Side-chain replacements in a nanobody against a RelE/ParE toxin

The starting design is a 122-residue nanobody, modelled with all three CDR loops against a type II toxin-antitoxin system RelE/ParE family toxin from Rothia nasimurium (possibly just one domain of it).

Target sequence: MSASSWSLIYDKDCIKALKKLDKPTRRRIMDALDWLASSPTPQAHCKALTGEFTGLWRYRIGNYRVILDLDQGELIIIALNAGHRSKIYR

Starting design: QVQLQESGGGLVQAGGSLRLSCAASGTDKIIPRMGWYRQAPGKERELVAGILFDGDTKYADSVKGRFTISRDNAKNTVYLQMNSLKPEDTAVYYCAVPRTRMGLEVSDIRYWGQGTQVTVSS

Computed backbone of the complex, before any changes:
């Protein structure tokens, strides 16, 4: 078994946000998240958030950002929200 | 931990129909892909159908037009409607969740159900 593979699951808010995007953009974001989950250290490709979001992570995909919870104990990436860089922190 | 529970298997005559269900528990998050696999005696486990959270589907050629996969995202439940059943469809059917939505190979599966027997008699 690959010891470094992470599972990827989504919060329903993230799914709602992705469904509002056109299909090519949604697929691009989901492909990038699948790639991230195949990485042995997803944290290396993400920026740790601070302040009231301490403990969460941001993953950049072009003009879009995905907010992540990285559960190292279970090797699970939880995609919490996604949005355009101008809207993701409102 | 995700746990998968299949139901709906049984014995049916050729030409008949069955509907399988699989509920995923242990998470309130949306599982991006869920699928059905089957294993006939003496054969390797093979993909039957898979479905993404947005409804996009993939079917094995041998079941296209006869089987329909669907899902209820709120319940993390996947269904397999099997119509026009043939003796060749006899197998143990497994619900499966891959690590990511791109996982279609047996080696990509992180969680398996315990299986439900489907037997199609002539």
């Amino acid at each position: 078994m690959s010891a470094s593979s992470w599972s990827l699951i989504y919060d329903k808010d993230c799914i709602k946000a992705l469904k509002k995007l056109d299909k090519p953009t949604r697929r691009r974001i989901m492909d990038a998240l699948d790639w991230l989950a195949s990485s042995p250290t997803p944290q290396a490709h993400c920026k740790a958030l601070t302040g009231e979001f301490t403990g969460l992570w941001r993953y950049r995909i072009g003009n879009y950002r995905v907010i992540l919870d990285l559960d190292q104990g279970e090797l699970i990436i939880i995609a919490l929200n996604a949005g355009h860089r101008s809207k993701i922190y409102r | 931990q995700v746990q998968l529970q299949e139901s709906g298997g049984g014995l049916v005559q050729a030409g008949g129909s069955l509907r399988l269900s699989c509920a995923a528990s242990g998470t309130d998050k949306i599982i991006p892909r869920m699928g059905w696999y089957r294993q006939a005696p003496g054969k390797e486990r093979e993909l039957v159908a898979g479905i993404l959270f947005d409804g996009d589907t993939k079917y094995a050629d041998s079941v296209k037009g006869r089987f329909t996969i669907s899902r209820d995202n709120a319940k993390n439940t996947v269904y397999l409607q099997m119509n026009s059943l043939k003796p060749e469809d006899t197998a143990v059917y497994y619900c499966a969740v891959p690590r990511t939505r791109m996982g279609l190979e047996v080696s990509d599966i992180r969680y398996w159900g315990q299986g439900t027997q489907v037997t199609v008699s002539s």

Numbering runs sequentially along each chain rather than by an antibody scheme. In CDR1, Lys29 forms a salt bridge with target Asp11, Ile30 pairs backbones with target Tyr10, and Pro32 lies along the same strand. In CDR2, Phe53 rests on the target's helical Ile15 and Met30. In CDR3, Arg99 pairs backbones with target Leu8, and Arg101 forms salt bridges with target Asp31 and Asp34.

Every structure and binding change here comes from a computational model judging predicted interfaces, not from measurement. Each mutant is made from the running best and compared with it.

1. Q: Does Thr27 to Phe give the target a stronger predicted partner than the starting design? A: No, a weaker one. This CDR1 threonine only grazes target Ile9, and the mutant cannot be placed reliably. A bulky ring may not suit this edge, but so faint a contact explains little.

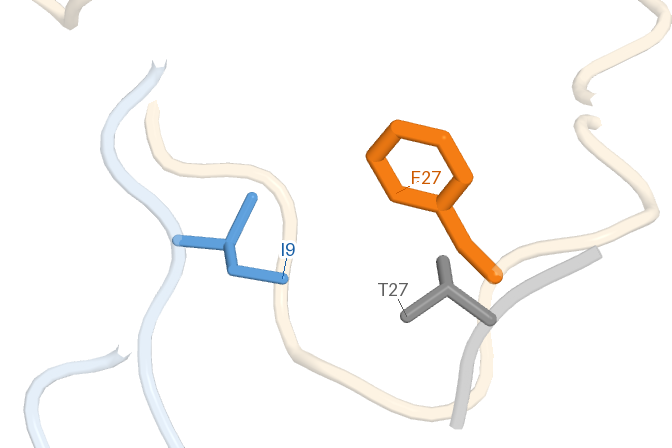
Thr27 to Phe near target Ile9, with the old side chain gray, the new one orange and target residues blue. Dashes in these pictures mark polar contacts in a single prediction; the text counts only contacts that most of the models share.

2. Q: Is Pro32 to Ser with Phe53 to Arg predicted to be beneficial, detrimental or neutral? A: Detrimental. Pro32 lies along target Leu8 to Tyr10 and Phe53 covers Ile15 and Met30, while the mutant's position is uncertain. Polar replacements probably suit these greasy surfaces poorly, though neither can be blamed alone.

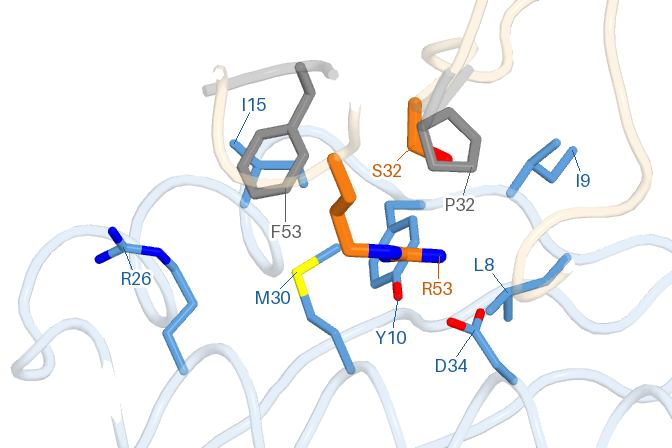
Pro32 to Ser and Phe53 to Arg, overlaid on the earlier pose, with target Leu8, Ile9, Tyr10, Ile15 and Met30.

3. Q: How does Arg101 to Tyr change modelled binding? A: It boosts binding. Arginine's two salt bridges go, but tyrosine lies against target Arg27, Met30, Asp31 and Asp34 and hydrogen-bonds to both aspartates, reaching Asp34 through its backbone. Binder Phe53 gains target Arg26 and binder Asp54 pairs with Arg27, while CDR1 loses some strand contacts. A neutral ring plausibly suits this mixed-charge helix better. Tyr101 is carried forward.

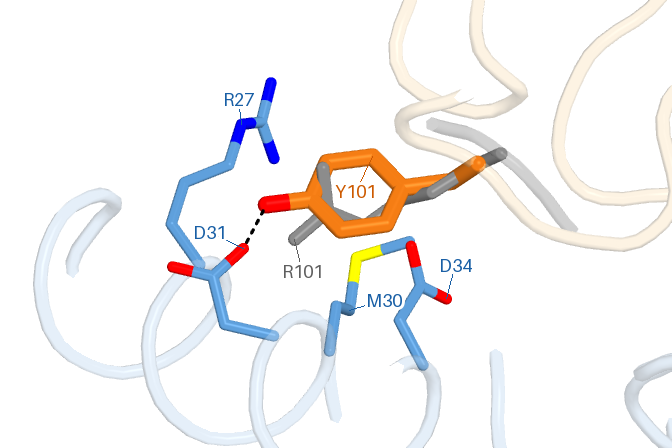
Arg101 to Tyr beside target Arg27, Met30, Asp31 and Asp34.

4. Q: In what direction, if any, does Asp56 to Ile with Arg110 to Met move predicted binding? A: Sharply downward. In the running best, Asp56 in CDR2 bridges to target Lys23 and Arg27, and Arg110 in CDR3 hydrogen-bonds to Ser5 and Ser7. Hydrophobic side chains cannot reproduce those bonds, and no dependable pose emerges. The two effects are not separated here.

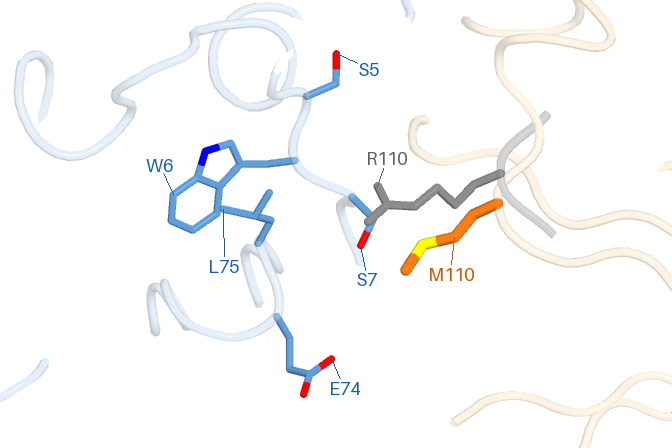
Arg110 to Met near target Ser5, Ser7 and Glu74.

5. Q: Does Phe53 to Met make a stronger predicted partner? A: No, a weaker one. The ring now spans target Ile15, Lys19, Arg26 and Met30, whereas the mutant has no clear placement. A flexible chain probably fills that broad patch less well.

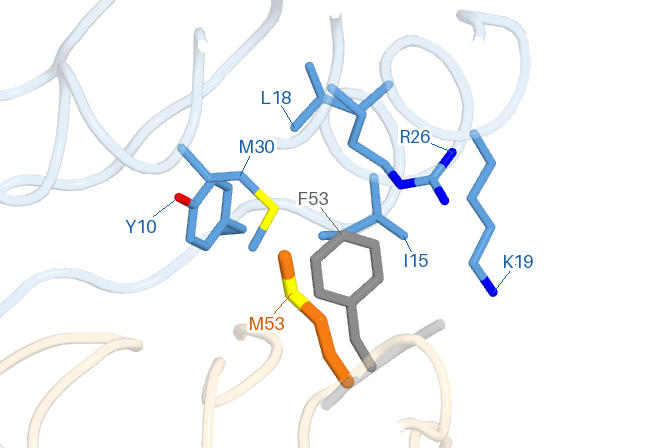
Phe53 to Met among target Ile15, Lys19, Arg26 and Met30.

6. Q: Which label fits Asp54 to Asn in the model: beneficial, detrimental or neutral? A: Strongly detrimental. This CDR2 aspartate forms salt bridges with target Arg26 and Arg27, and the mutant's pose is unresolved. Asparagine keeps nearly the same shape, so the charge appears to be what matters.

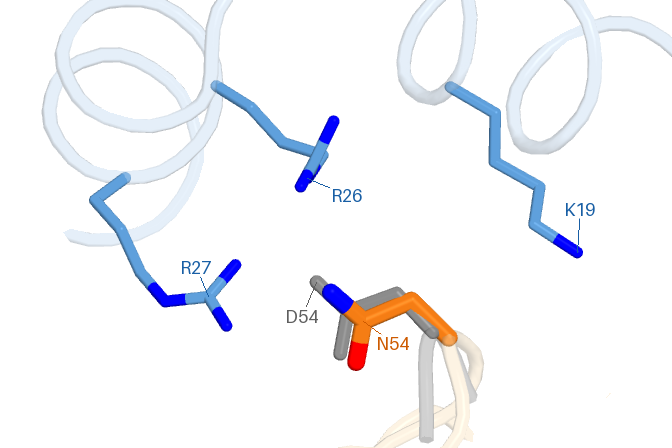
Asp54 to Asn, overlaid on the earlier pose, near target Arg26 and Arg27.

7. Q: What does Asp56 to Ser do to predicted binding? A: It erodes binding severely. Serine is polar but cannot form the salt bridges to target Lys23 and Arg27, and the model finds no convincing arrangement. As with isoleucine, the missing negative charge is the likely cause.

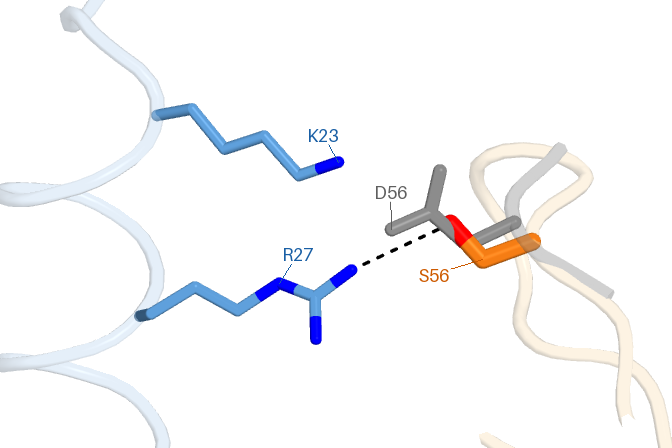
Asp56 to Ser beside target Lys23 and Arg27.

8. Q: Which way, if any, does Leu52 to Asp with Phe53 to Leu move computed binding? A: Downward. Asp52 turns a faint CDR2 contact with target Arg27 into a salt bridge, but Leu53 only brushes Ile15, Lys19 and Met30. Binder Tyr101 gains a hydrogen bond to Arg27 and loses Asp31, and binder Thr100 loses its bond to Asp34. The new bridge seems not to repay these losses, whichever replacement causes them.

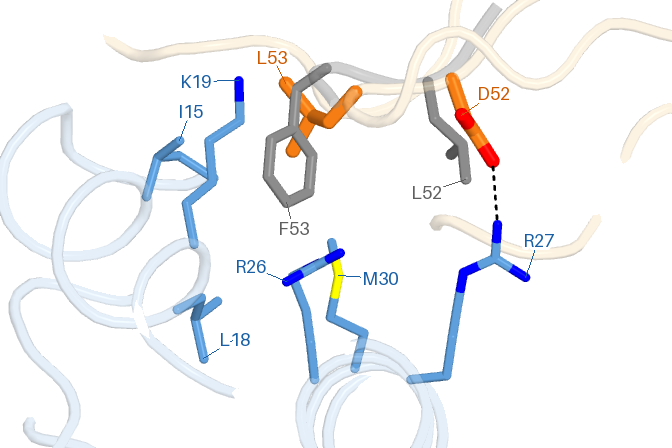
Leu52 to Asp and Phe53 to Leu with target Ile15, Lys19, Arg27 and Met30.

9. Q: Is Tyr101 to Lys expected to give a stronger partner? A: No, a much weaker one. Lysine might seem a match for target Asp31 and Asp34, yet the mutant cannot be positioned with confidence. It probably lacks the flat surface that tyrosine lays across Arg27 and Met30.

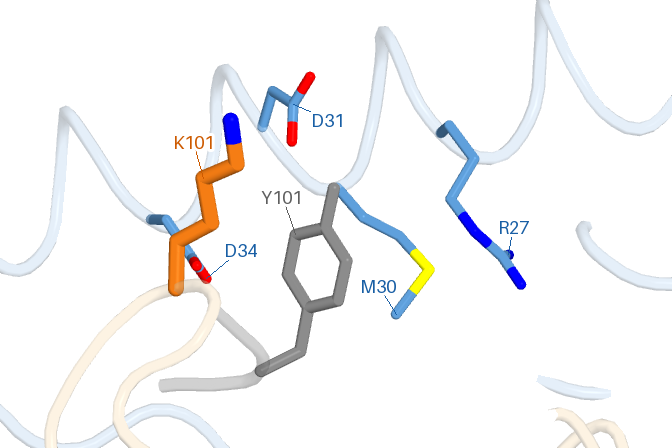
Tyr101 to Lys, overlaid on the earlier pose, with target Arg27, Met30, Asp31 and Asp34.

10. Q: Is the predicted effect of Arg99 to Tyr beneficial, detrimental or neutral? A: Strongly beneficial. Both residues touch target Ser5 and pair backbones with Leu8, and tyrosine gives up a hydrogen bond to the Trp6 backbone. Elsewhere, binder Asp54 settles against Arg26 and binder Arg110 bonds to the Glu74 backbone. These small shifts do not clearly explain so large a gain. Tyr99 is carried forward.

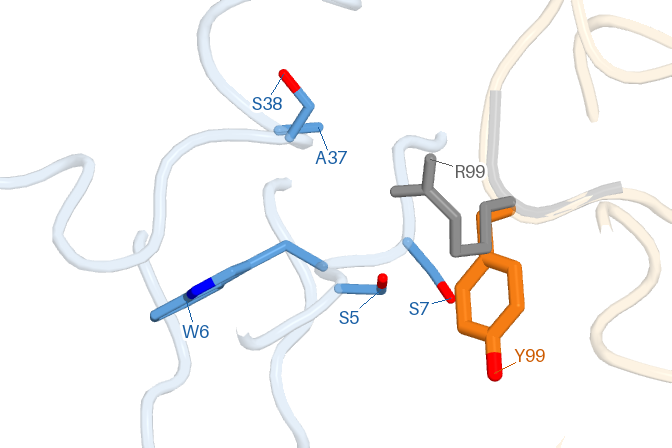
Arg99 to Tyr near target Ser5, Trp6 and Ser7.

11. Q: With Tyr99 present, how does Phe53 to Met change modelled binding? A: It erodes binding badly. Methionine keeps target Ile15 and Met30 and adds Tyr10, but loses Leu18, Lys19 and Arg26. Binder Asp54 and Tyr101 also loosen against the helical arginines, despite some CDR1 gains. The ring appears to support its neighbours too.

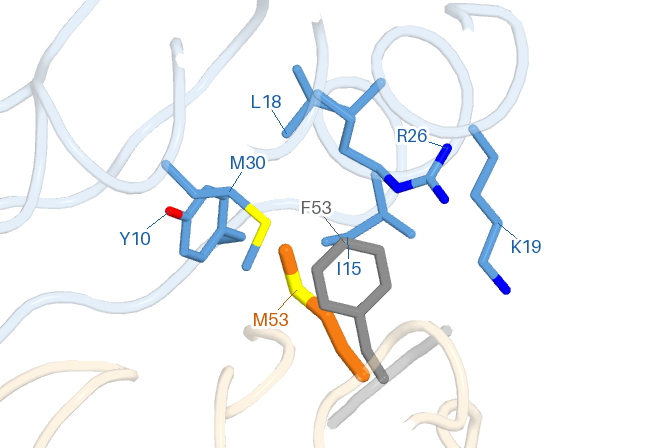
Phe53 to Met with target Tyr10, Ile15, Leu18, Lys19, Arg26 and Met30.

12. Q: In what direction, if any, does Tyr99 to Arg with Met102 to Lys move predicted binding? A: Downward. Position 99 keeps target Ser5 and Leu8, and Lys102 keeps the backbone hydrogen bond to Asp34 without adding a salt bridge. The contacts offer no explanation, though undoing the earlier Tyr99 gain could suffice.

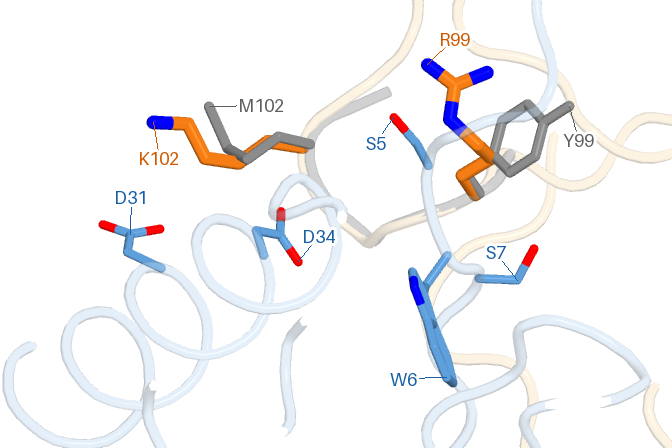
Tyr99 to Arg and Met102 to Lys near target Ser5, Ser7, Asp31 and Asp34.

13. Q: Does Leu52 to His offer a stronger predicted partner? A: No, a far weaker one. Leucine just reaches target Arg27, while histidine leans on Met30. Binder Phe53 and Asp54 lose their close fit against Arg26, and Thr100 loses its Asp34 hydrogen bond. The new ring may displace more useful neighbours.

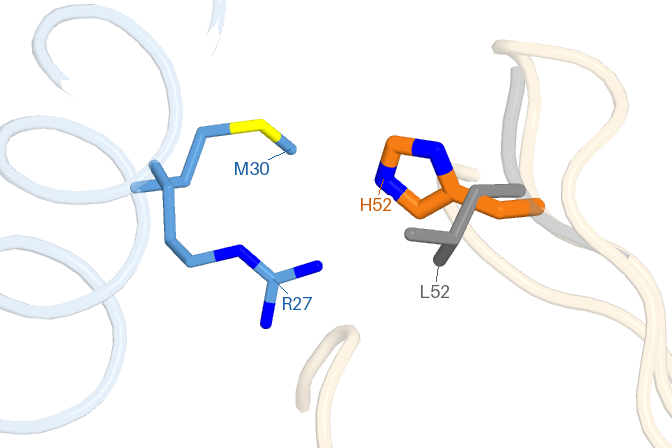
Leu52 to His beside target Arg27 and Met30.

14. Q: Does the model make Tyr101 to Arg beneficial, detrimental or neutral? A: Strongly detrimental. The salt bridges to target Asp31 and Asp34 return, but contact with Arg27 goes, and binder Phe53 loses Lys19 and Arg26. As with lysine, a positive charge may sit poorly so near the target's arginines.

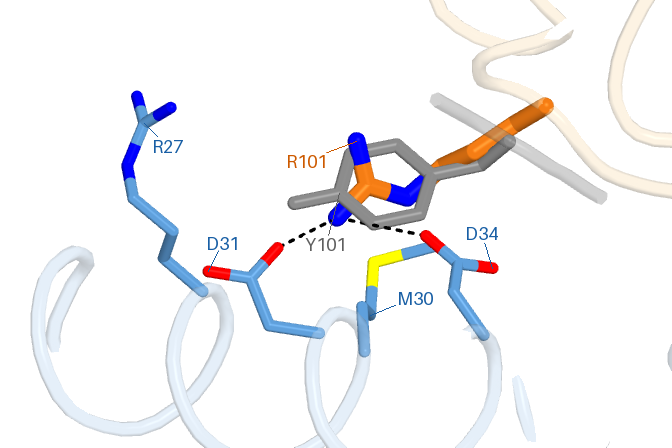
Tyr101 to Arg with target Arg27, Met30, Asp31 and Asp34.

15. Q: How does Pro32 to Tyr alter expected binding? A: It erodes binding greatly. Proline fits against target Ile9 and Tyr10, and the mutant has no trustworthy pose. Since the mutant carrying serine also suffers, proline's shaping of CDR1 may matter more than size alone.

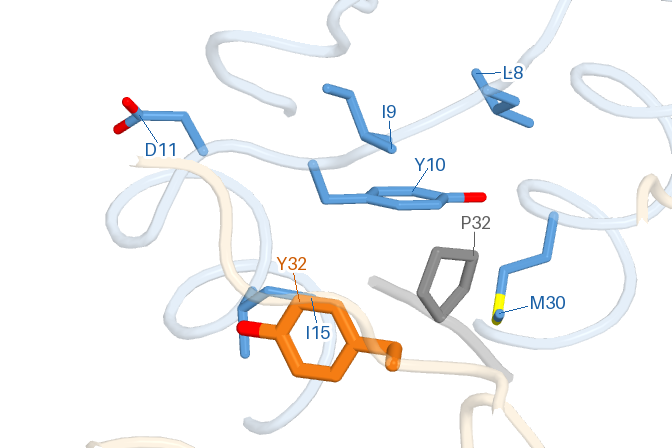
Pro32 to Tyr, overlaid on the earlier pose, near target Leu8, Ile9 and Tyr10.

16. Q: Which way, if any, does Tyr101 to Trp move computed binding? A: Steeply downward. Tryptophan touches the same target residues as tyrosine and even adds hydrogen bonds to Asp34 and the Met30 backbone. The contacts do not account for the drop, though the larger ring may fit less comfortably.

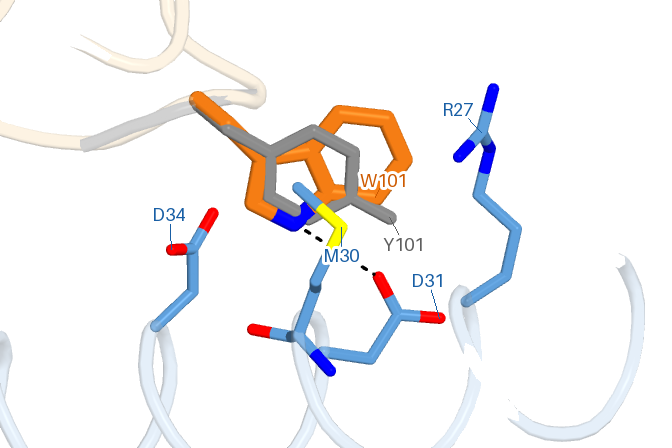
Tyr101 to Trp against target Arg27, Met30, Asp31 and Asp34.

17. Q: Does Ile31 to Phe with Tyr99 to Arg give a stronger predicted partner? A: Yes, a stronger one. Binder Ile31 has no lasting hold on the target, whereas Phe31 rests on Ile9. Arg99 touches target Ser7 instead of Ser5 and keeps the Leu8 backbone pairing. Arg99 alone would simply recreate the weaker mutant 3, so the gain points to Phe31, probably through added hydrophobic contact. Both replacements are kept.

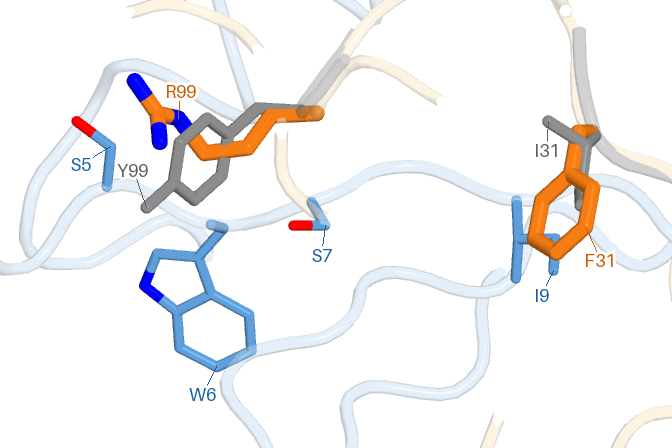
Ile31 to Phe and Tyr99 to Arg near target Ser5, Ser7 and Ile9.

Mutant 17 is the best overall, with a confidently modelled interface and predicted binding far above the start. Its net replacements are Ile31 to Phe and Arg101 to Tyr.

Final design: QVQLQESGGGLVQAGGSLRLSCAASGTDKIFPRMGWYRQAPGKERELVAGILFDGDTKYADSVKGRFTISRDNAKNTVYLQMNSLKPEDTAVYYCAVPRTYMGLEVSDIRYWGQGTQVTVSS

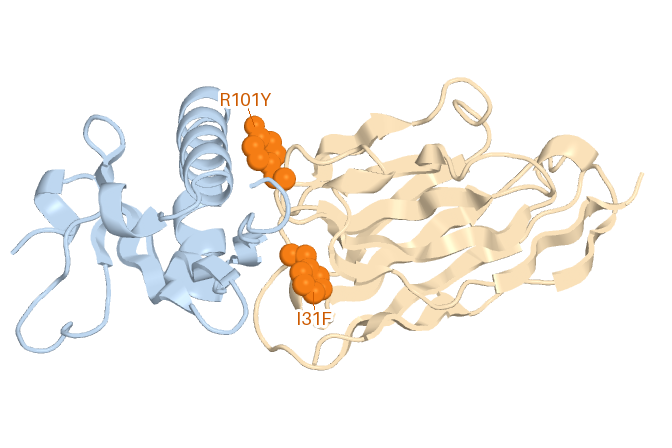
The final complex, with the target pale blue, the binder pale orange and side chains that differ from the start as orange spheres.

The predictions favor a binder that grips both the target's strand and its helices. Along the strand, binder positions 30 and 99 pair backbones with Tyr10 and Leu8, Lys29 meets Asp11, Phe31 covers Ile9, and Pro32 rests on Tyr10. Position 99 prefers tyrosine to arginine when 31 is isoleucine, but Tyr99 with Phe31 is untested.

On the helices, the predictions favor phenylalanine at binder position 53 for the patch around Ile15 and Met30, aspartates at 54 and 56 for Lys23, Arg26 and Arg27, and tyrosine at 101 across Arg27 to Asp34. They argue against neutralizing either aspartate, giving up the Phe53 ring, placing a positive charge or tryptophan at 101, and introducing rings at 27, 32 or 52. An extra salt bridge or hydrogen bond does not by itself improve predicted binding.